# Shaping a nanobody against HisH

The target is Staphylococcus imidazole glycerol phosphate synthase subunit HisH.

Target sequence: GYEVVVSNNQNIIDQAETIILPGVGHFKDAMSEIKRLNLDAILAKNTDKKMIGICLGMQLMYEYSDEGDASGLGFIPGNISRIQTEYPVPHLGWNNLVSKHPMLNQDVYFVHSYQAPMSENVIAYAQYGTDIPAIVQFNNYIV

Starting nanobody, numbered sequentially: EVQLVESGGGLVQAGGSLRLSCVASGIDVGTTVMAWYRQPPGNERDWVATITRVQIFYADSVKGRFTVSRDNAKNTLYLQMNSLEPEDTATYYCWDNRNNIWGQGTLVTVSS

Co-folded model of the target and the binder:
Amino acid sequence: GYEVVVSNNQNIIDQAETIILPGVGHFKDAMSEIKRLNLDAILAKNTDKKMIGICLGMQLMYEYSDEGDASGLGFIPGNISRIQTEYPVPHLGWNNLVSKHPMLNQDVYFVHSYQAPMSENVIAYAQYGTDIPAIVQFNNYIV
Amino acid sequence: EVQLVESGGGLVQAGGSLRLSCVASGIDVGTTVMAWYRQPPGNERDWVATITRVQIFYADSVKGRFTVSRDNAKNTLYLQMNSLEPEDTATYYCWDNRNNIWGQGTLVTVSS
Repeated sequence: GYEVVVSNNQNIIDQAETIILPGVGHFKDAMSEIKRLNLDAILAKNTDKKMIGICLGMQLMYEYSDEGDASGLGFIPGNISRIQTEYPVPHLGWNNLVSKHPMLNQDVYFVHSYQAPMSENVIAYAQYGTDIPAIVQFNNYIV
Repeated sequence: EVQLVESGGGLVQAGGSLRLSCVASGIDVGTTVMAWYRQPPGNERDWVATITRVQIFYADSVKGRFTVSRDNAKNTLYLQMNSLEPEDTATYYCWDNRNNIWGQGTLVTVSS
């Protein structure tokens, strides 16, 4: 039971207990929009909170992406790189998430050619010839 | 065990400059998310700046006047404060995100 608010407003984000960064689309375009809205500074101010990244939102929390040759927020170590798998790329379609958190064991729709590295921040991933992160938590010491 | 020790605070006249240091042990300052915060007398702690491996973010109130840097060889985070104003008077803290550890703080007083 949490109240959920969708916002790019600094005051609302500053008051949140948990920040969720979702998204789909191209890494470079998303980072450009974040900078235009001053959301990069707003998120950086709030790195003392639990922050969850989903799909593209997850990728933006990393340092750099080969998709568009662009820097990310840099909250999580590592780079976003092209998916290395024997299966077709892009990874398209429904796939089940694997997580230690049972509520996250859900089917989600994937449309992507680039992936984050596996790490301790990953709380859900899909299997597609390799393990592909889908959801990360920054400040993973916060339960 | 992670420890952060701030130093460099003191009394300075408006328009002046000061460089704060945060010496770290138990972490590598070059590989972790770190930040500077400040607490003005009688007020809540305010964010000043966050540094990652790839970017540095500043509060609007200090942008252009304050600069964060690291010296990985000395495992030290710096805050260069220029064009100081009386509103910058505060105890300044460094913070390590990974371990959620704060330093003891260093007092900066800016006189008019």

Every structure and binding outcome here comes from computation rather than experiment.

## CDR2 and CDR3 against the target's loops

Q: Does F57Y+N97Q damage the interface?

A: No, it is predicted to benefit binding, and becomes the parent sequence. In the binder's CDR2, Tyr57 adds target Ala41 to its helix contacts. In CDR3, the longer Gln97 gives up a hydrogen bond to target Thr47 but rests against target Asn139. Either mutation could be responsible.

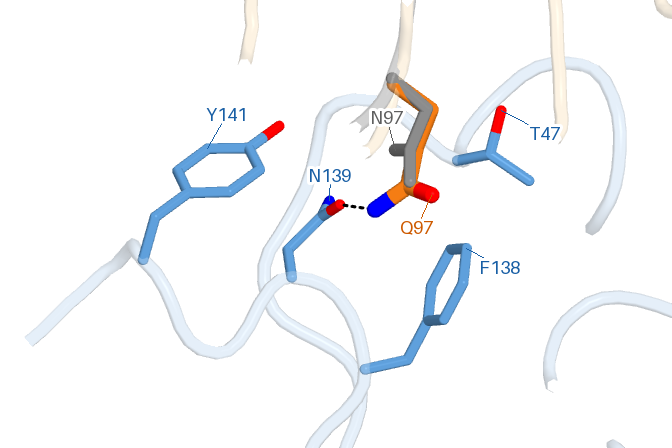
N97Q near target Thr47 and Asn139, with the old side chain gray, the new one orange and target residues blue. Only one of the repeated predictions is pictured each time, with dashes for its possible hydrogen bonds; a bond that most other predictions lack is treated as absent in the text.

Q: Does T52N compromise binding?

A: No, predicted binding is intact, and the parent sequence stays. Binder Asn52 trades contact with target Phe75 for hydrogen bonds to the target backbone at Leu73 and Gly74. Losses elsewhere, including binder Thr50's hold on target Ala44, may offset them.

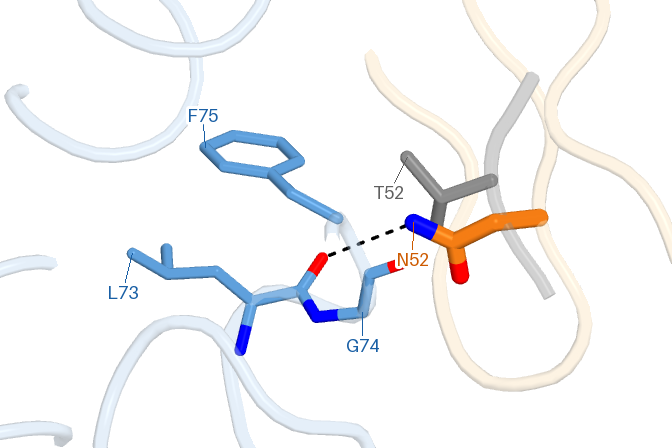
T52N beside target Leu73, Gly74 and Phe75.

Q: Does R53K gain or lose affinity?

A: Neither; modelled affinity is conserved, and the binder keeps Arg53. Lysine still touches target Glu63 but loses the salt bridge, suggesting that this charge pair contributes little.

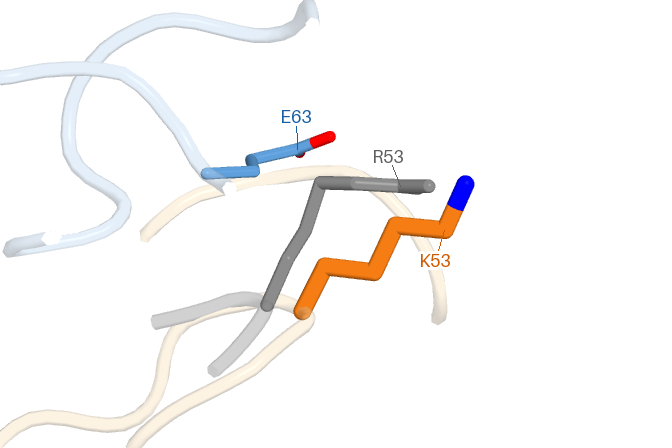
R53K beside target Glu63.

Q: Does Y57F+Q97K strengthen, weaken or preserve binding?

A: It weakens it greatly, by this prediction, leaving no reliable pose to inspect. Phe57 works in the starting binder, so suspicion falls on replacing Gln97's hydrogen-bonding amide with a charge.

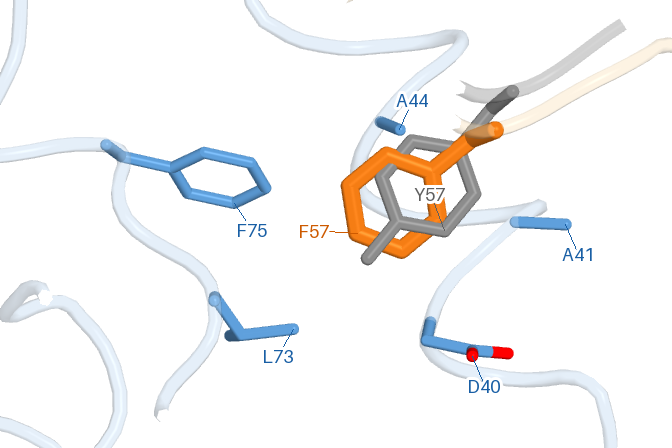
Y57F near target Asp40, Ala41 and Ala44.

Q: Is T52Q+R53S worth synthesizing for tighter binding?

A: No, it is predicted to bind far worse, and its placement is uncertain. Glutamine may crowd target Gly74 and Phe75, while serine cannot reproduce arginine's bridge to target Glu63.

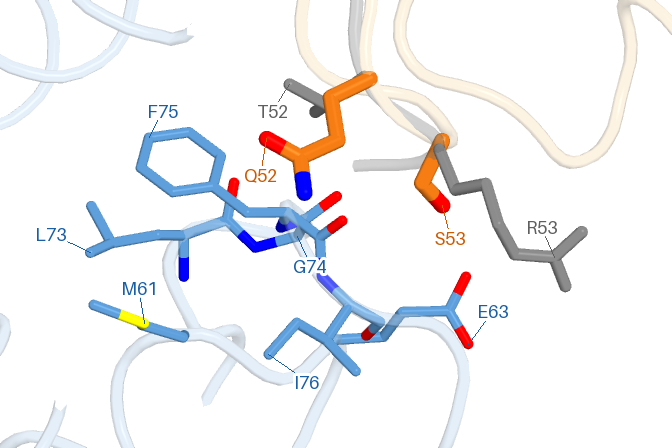
T52Q+R53S laid onto the parent's pose, near target Glu63, Gly74 and Phe75.

## Around target Glu120 and Tyr141

Q: With R98K, does the binder become less sticky?

A: No, it is modelled as about equally sticky, and is not adopted. Binder Lys98 loses the salt bridge to target Glu120 and only grazes target Tyr141, so that bridge looks dispensable.

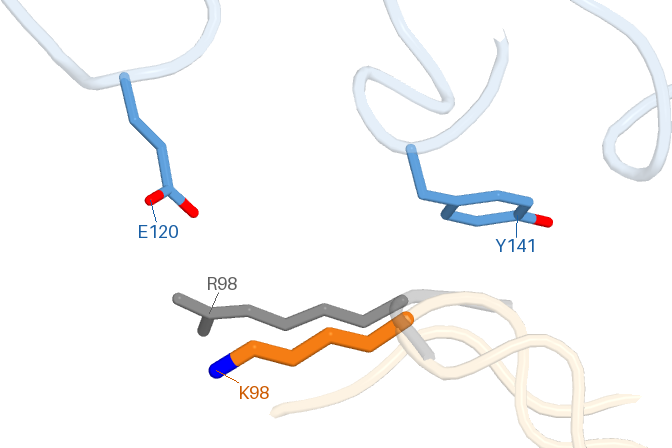
R98K near target Glu120 and Tyr141.

Q: Does V29I+T52N+Q97N+N100Q damage the interface?

A: Yes, predicted binding suffers. Binder Asn97 regains target Thr47 but loses hydrogen bonds to target Asn139 and Tyr141, and binder Gln100 hardly meets that tyrosine. Since binder position 29 makes no lasting contact and T52N alone is neutral, the CDR3 changes are plausible causes.

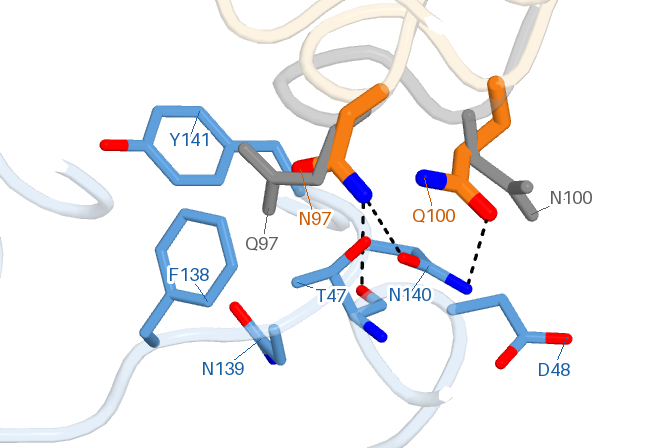
Q97N+N100Q near target Thr47, Asn139 and Tyr141.

Q: Does Y57S+Q97R compromise binding?

A: Yes, computed binding is severely compromised, and no dependable pose emerges. Serine removes the ring lying against the target helix, and arginine may fit poorly beside target Phe138 and Asn139.

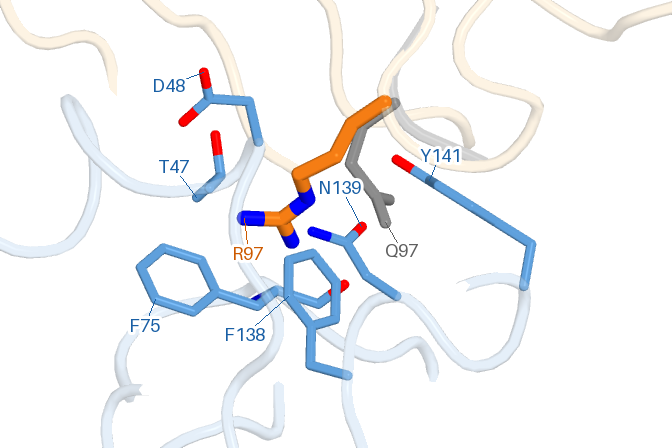
Q97R laid onto the parent's pose, near target Phe138, Asn139 and Tyr141.

## CDR2 and its neighbouring loops

Q: Does T31N+T52Y gain or lose affinity?

A: It loses heavily in predicted affinity, with no trustworthy pose. The parent's Thr31 only brushes target Pro77, whereas its Thr52 sits against target Gly74 and Phe75, where tyrosine may be too bulky.

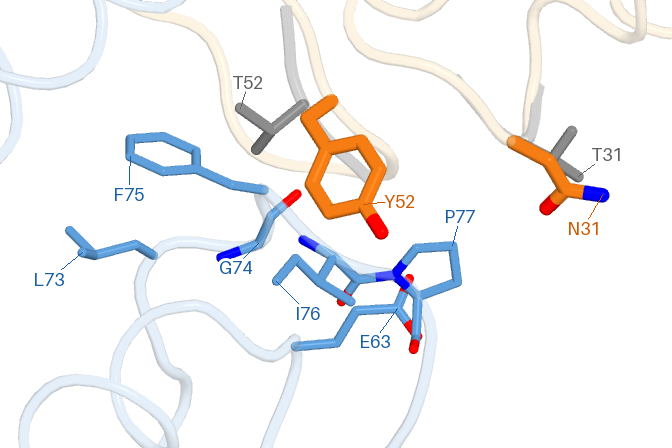
T31N+T52Y laid onto the parent's pose, near target Gly74, Phe75 and Pro77.

Q: What is the best estimate for Y57M+W95D: stronger, weaker or preserved binding?

A: Much weaker, by this prediction, and the pose is unresolved. The binder loses aromatic rings that contact the target, and its Asp95 might repel target Asp48.

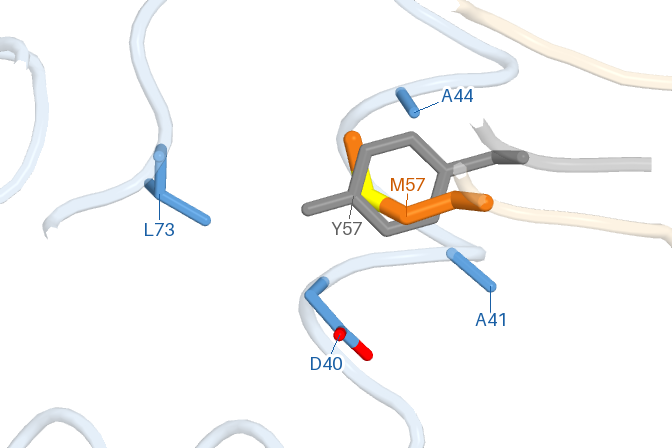
Y57M near target Asp40, Ala41 and Ala44.

Q: Is T52D+N99G worth making if the goal is tighter binding?

A: No, it is expected to bind far worse, and cannot be placed reliably. Binder Asp52 could bury a charge against target Gly74 and Phe75. Binder Asn99 has no stable contact to lose, though glycine might loosen CDR3.

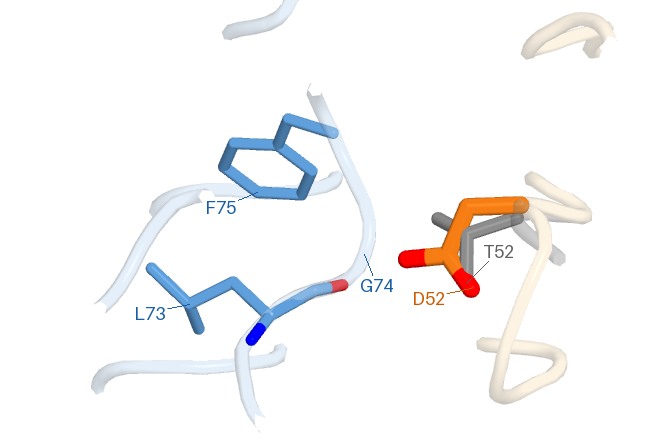
T52D laid onto the parent's pose, beside target Leu73, Gly74 and Phe75.

Q: Does Q55N+R98K make the binder less sticky?

A: No, it is predicted to be stickier, and becomes the parent sequence. Binder Asn55 makes no lasting contact, Lys98 loses the bridge to target Glu120, and binder Val33 picks up target Thr47. R98K alone is neutral, and these contacts do not clearly explain the gain.

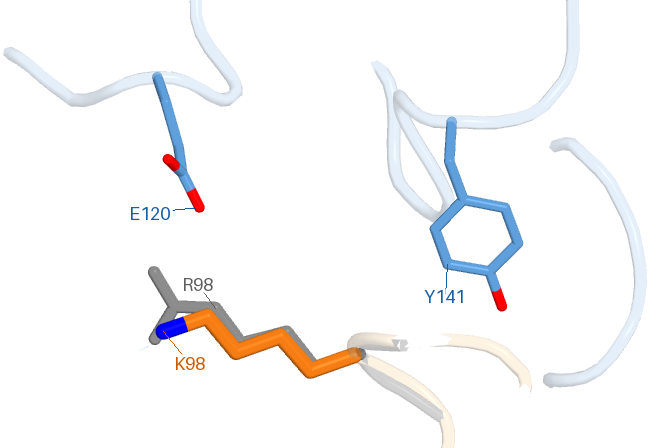
R98K beside target Glu120 and Tyr141.

Q: Does G30S+V33A+Y57F+K98Y harm the interface?

A: Yes, modelled binding suffers, and the pose shifts. In the binder's CDR1, Ser30 stays off the interface while the smaller Ala33 loses target Thr47 and Phe75. Binder Phe57 lacks the hydroxyl for the parent's hydrogen bond to target Asp40. New contacts, including binder Tyr98 against target Pro77, apparently cannot compensate.

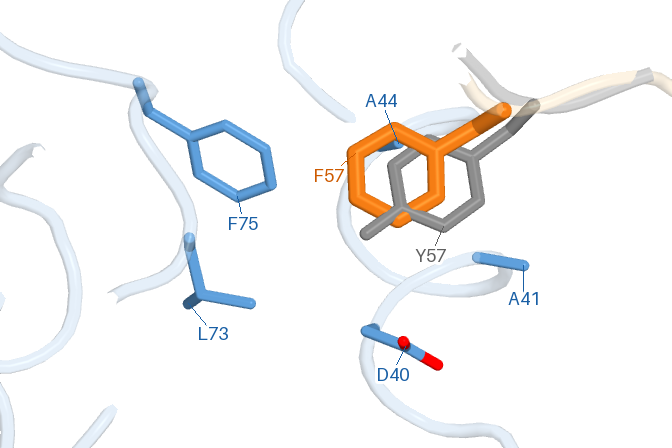
Y57F beside target Asp40, Ala41 and Ala44.

Q: Does I56T compromise binding?

A: No, predicted binding holds, and the parent sequence is unchanged. Neither side chain at this CDR2 position steadily touches the target, which may explain the tolerance.

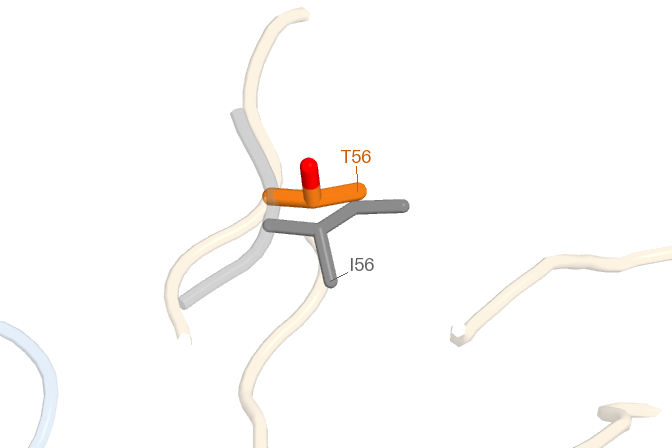
I56T, with no target residue close enough to draw.

## Around target Thr47, Asp48 and Phe75

Q: Does W95K gain or lose affinity?

A: It gains predicted affinity and joins the parent sequence. In CDR3, tryptophan's packing against target Thr47 and Asp48 gives way to lysine's salt bridge with Asp48. Charge pairing plausibly helps, although the pose also shifts and CDR2 forms new hydrogen bonds to the target backbone.

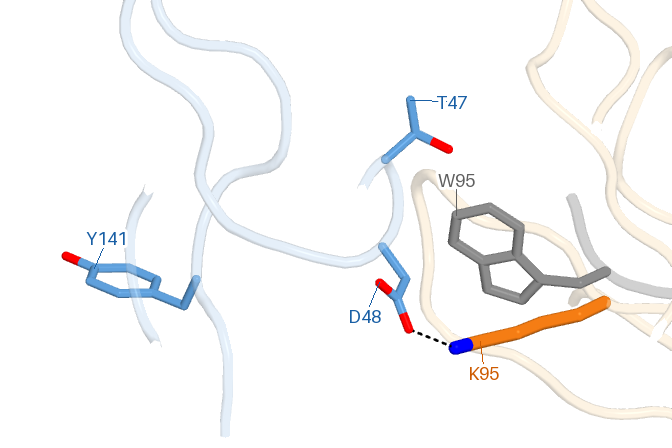
W95K near target Thr47, Asp48 and Tyr141.

Q: Does N55D+Y57V+Q97R+K98M strengthen, weaken or preserve binding?

A: It weakens it sharply, by this prediction, with no credible pose. In the parent, Asn55 hydrogen-bonds to target Gly72 and Leu73, Tyr57 covers the target helix, Gln97 bonds to target Thr47, and Lys98 pairs with target Glu120. Replacing them together obscures which loss matters.

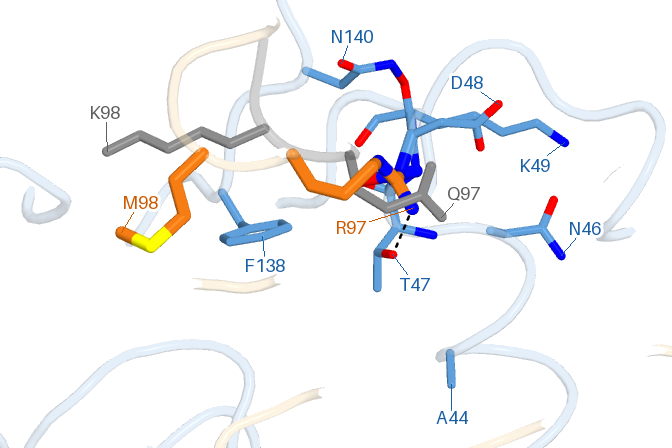
Q97R+K98M near target Thr47, Asp48 and Phe138.

Q: Is D28L+V33L+R53F+K95W worth synthesizing for tighter binding?

A: Yes, it is predicted to bind better, and becomes the parent sequence. In a shifted pose, binder Phe53 exchanges a salt bridge for packing across target Glu63 and Gly74 through Pro77, plus a backbone hydrogen bond with Gly74. Binder Leu33 keeps target Thr47 and swaps target Phe138 for Phe75. Binder Trp95 again lies against target Thr47 and Asp48, while binder Leu28 makes no lasting contact. Broader nonpolar packing may explain the gain, but no mutation is isolated.

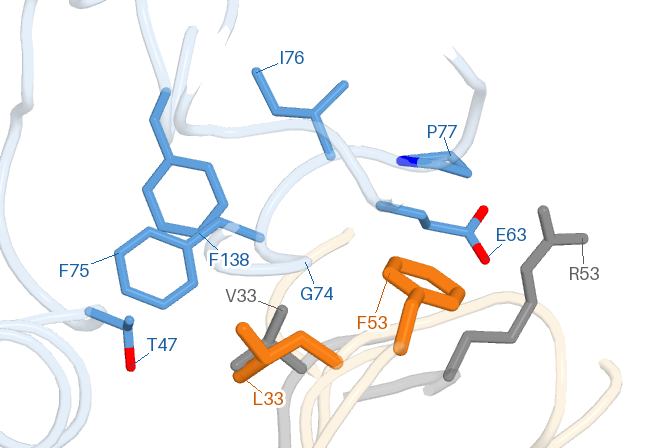
V33L+R53F near target Thr47, Glu63, Phe75 and Pro77.

## The whole interface

This last variant is the best overall, with predicted binding far better than at the start: EVQLVESGGGLVQAGGSLRLSCVASGILVGTTLMAWYRQPPGNERDWVATITFVNIYYADSVKGRFTVSRDNAKNTLYLQMNSLEPEDTATYYCWDQKNNIWGQGTLVTVSS

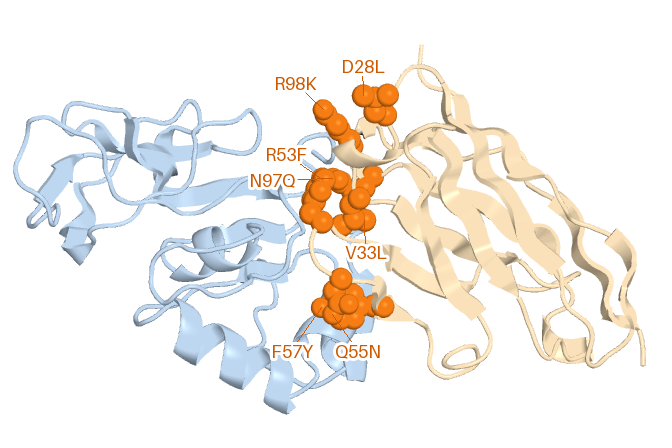
The final complex, with the target pale blue, the binder pale orange and side chains that differ from the start as orange spheres.

The predictions favor nonpolar coverage of the target loop around Phe75, supplied by binder Phe53 and Leu33, beside a small neutral residue at 52, threonine or asparagine. Against the target helix they favor binder Tyr57, whose ring packs while its hydroxyl can bond to target Asp40, supported by binder Trp47 and Thr50.

In CDR3, they favor the neutral amides Gln97 and Asn100 near target Asn139 and Tyr141. Binder position 95 can meet target Asp48 with tryptophan or lysine, and lysine does better in the direct comparison. Salt bridges from binder positions 53 and 98 appear optional.

The predictions disfavor binders with a positive charge at 97, glutamine, tyrosine or aspartate at 52, no ring at 57, aspartate at 95, or alanine at 33. Each appears only alongside other mutations, so these cautions remain inferences.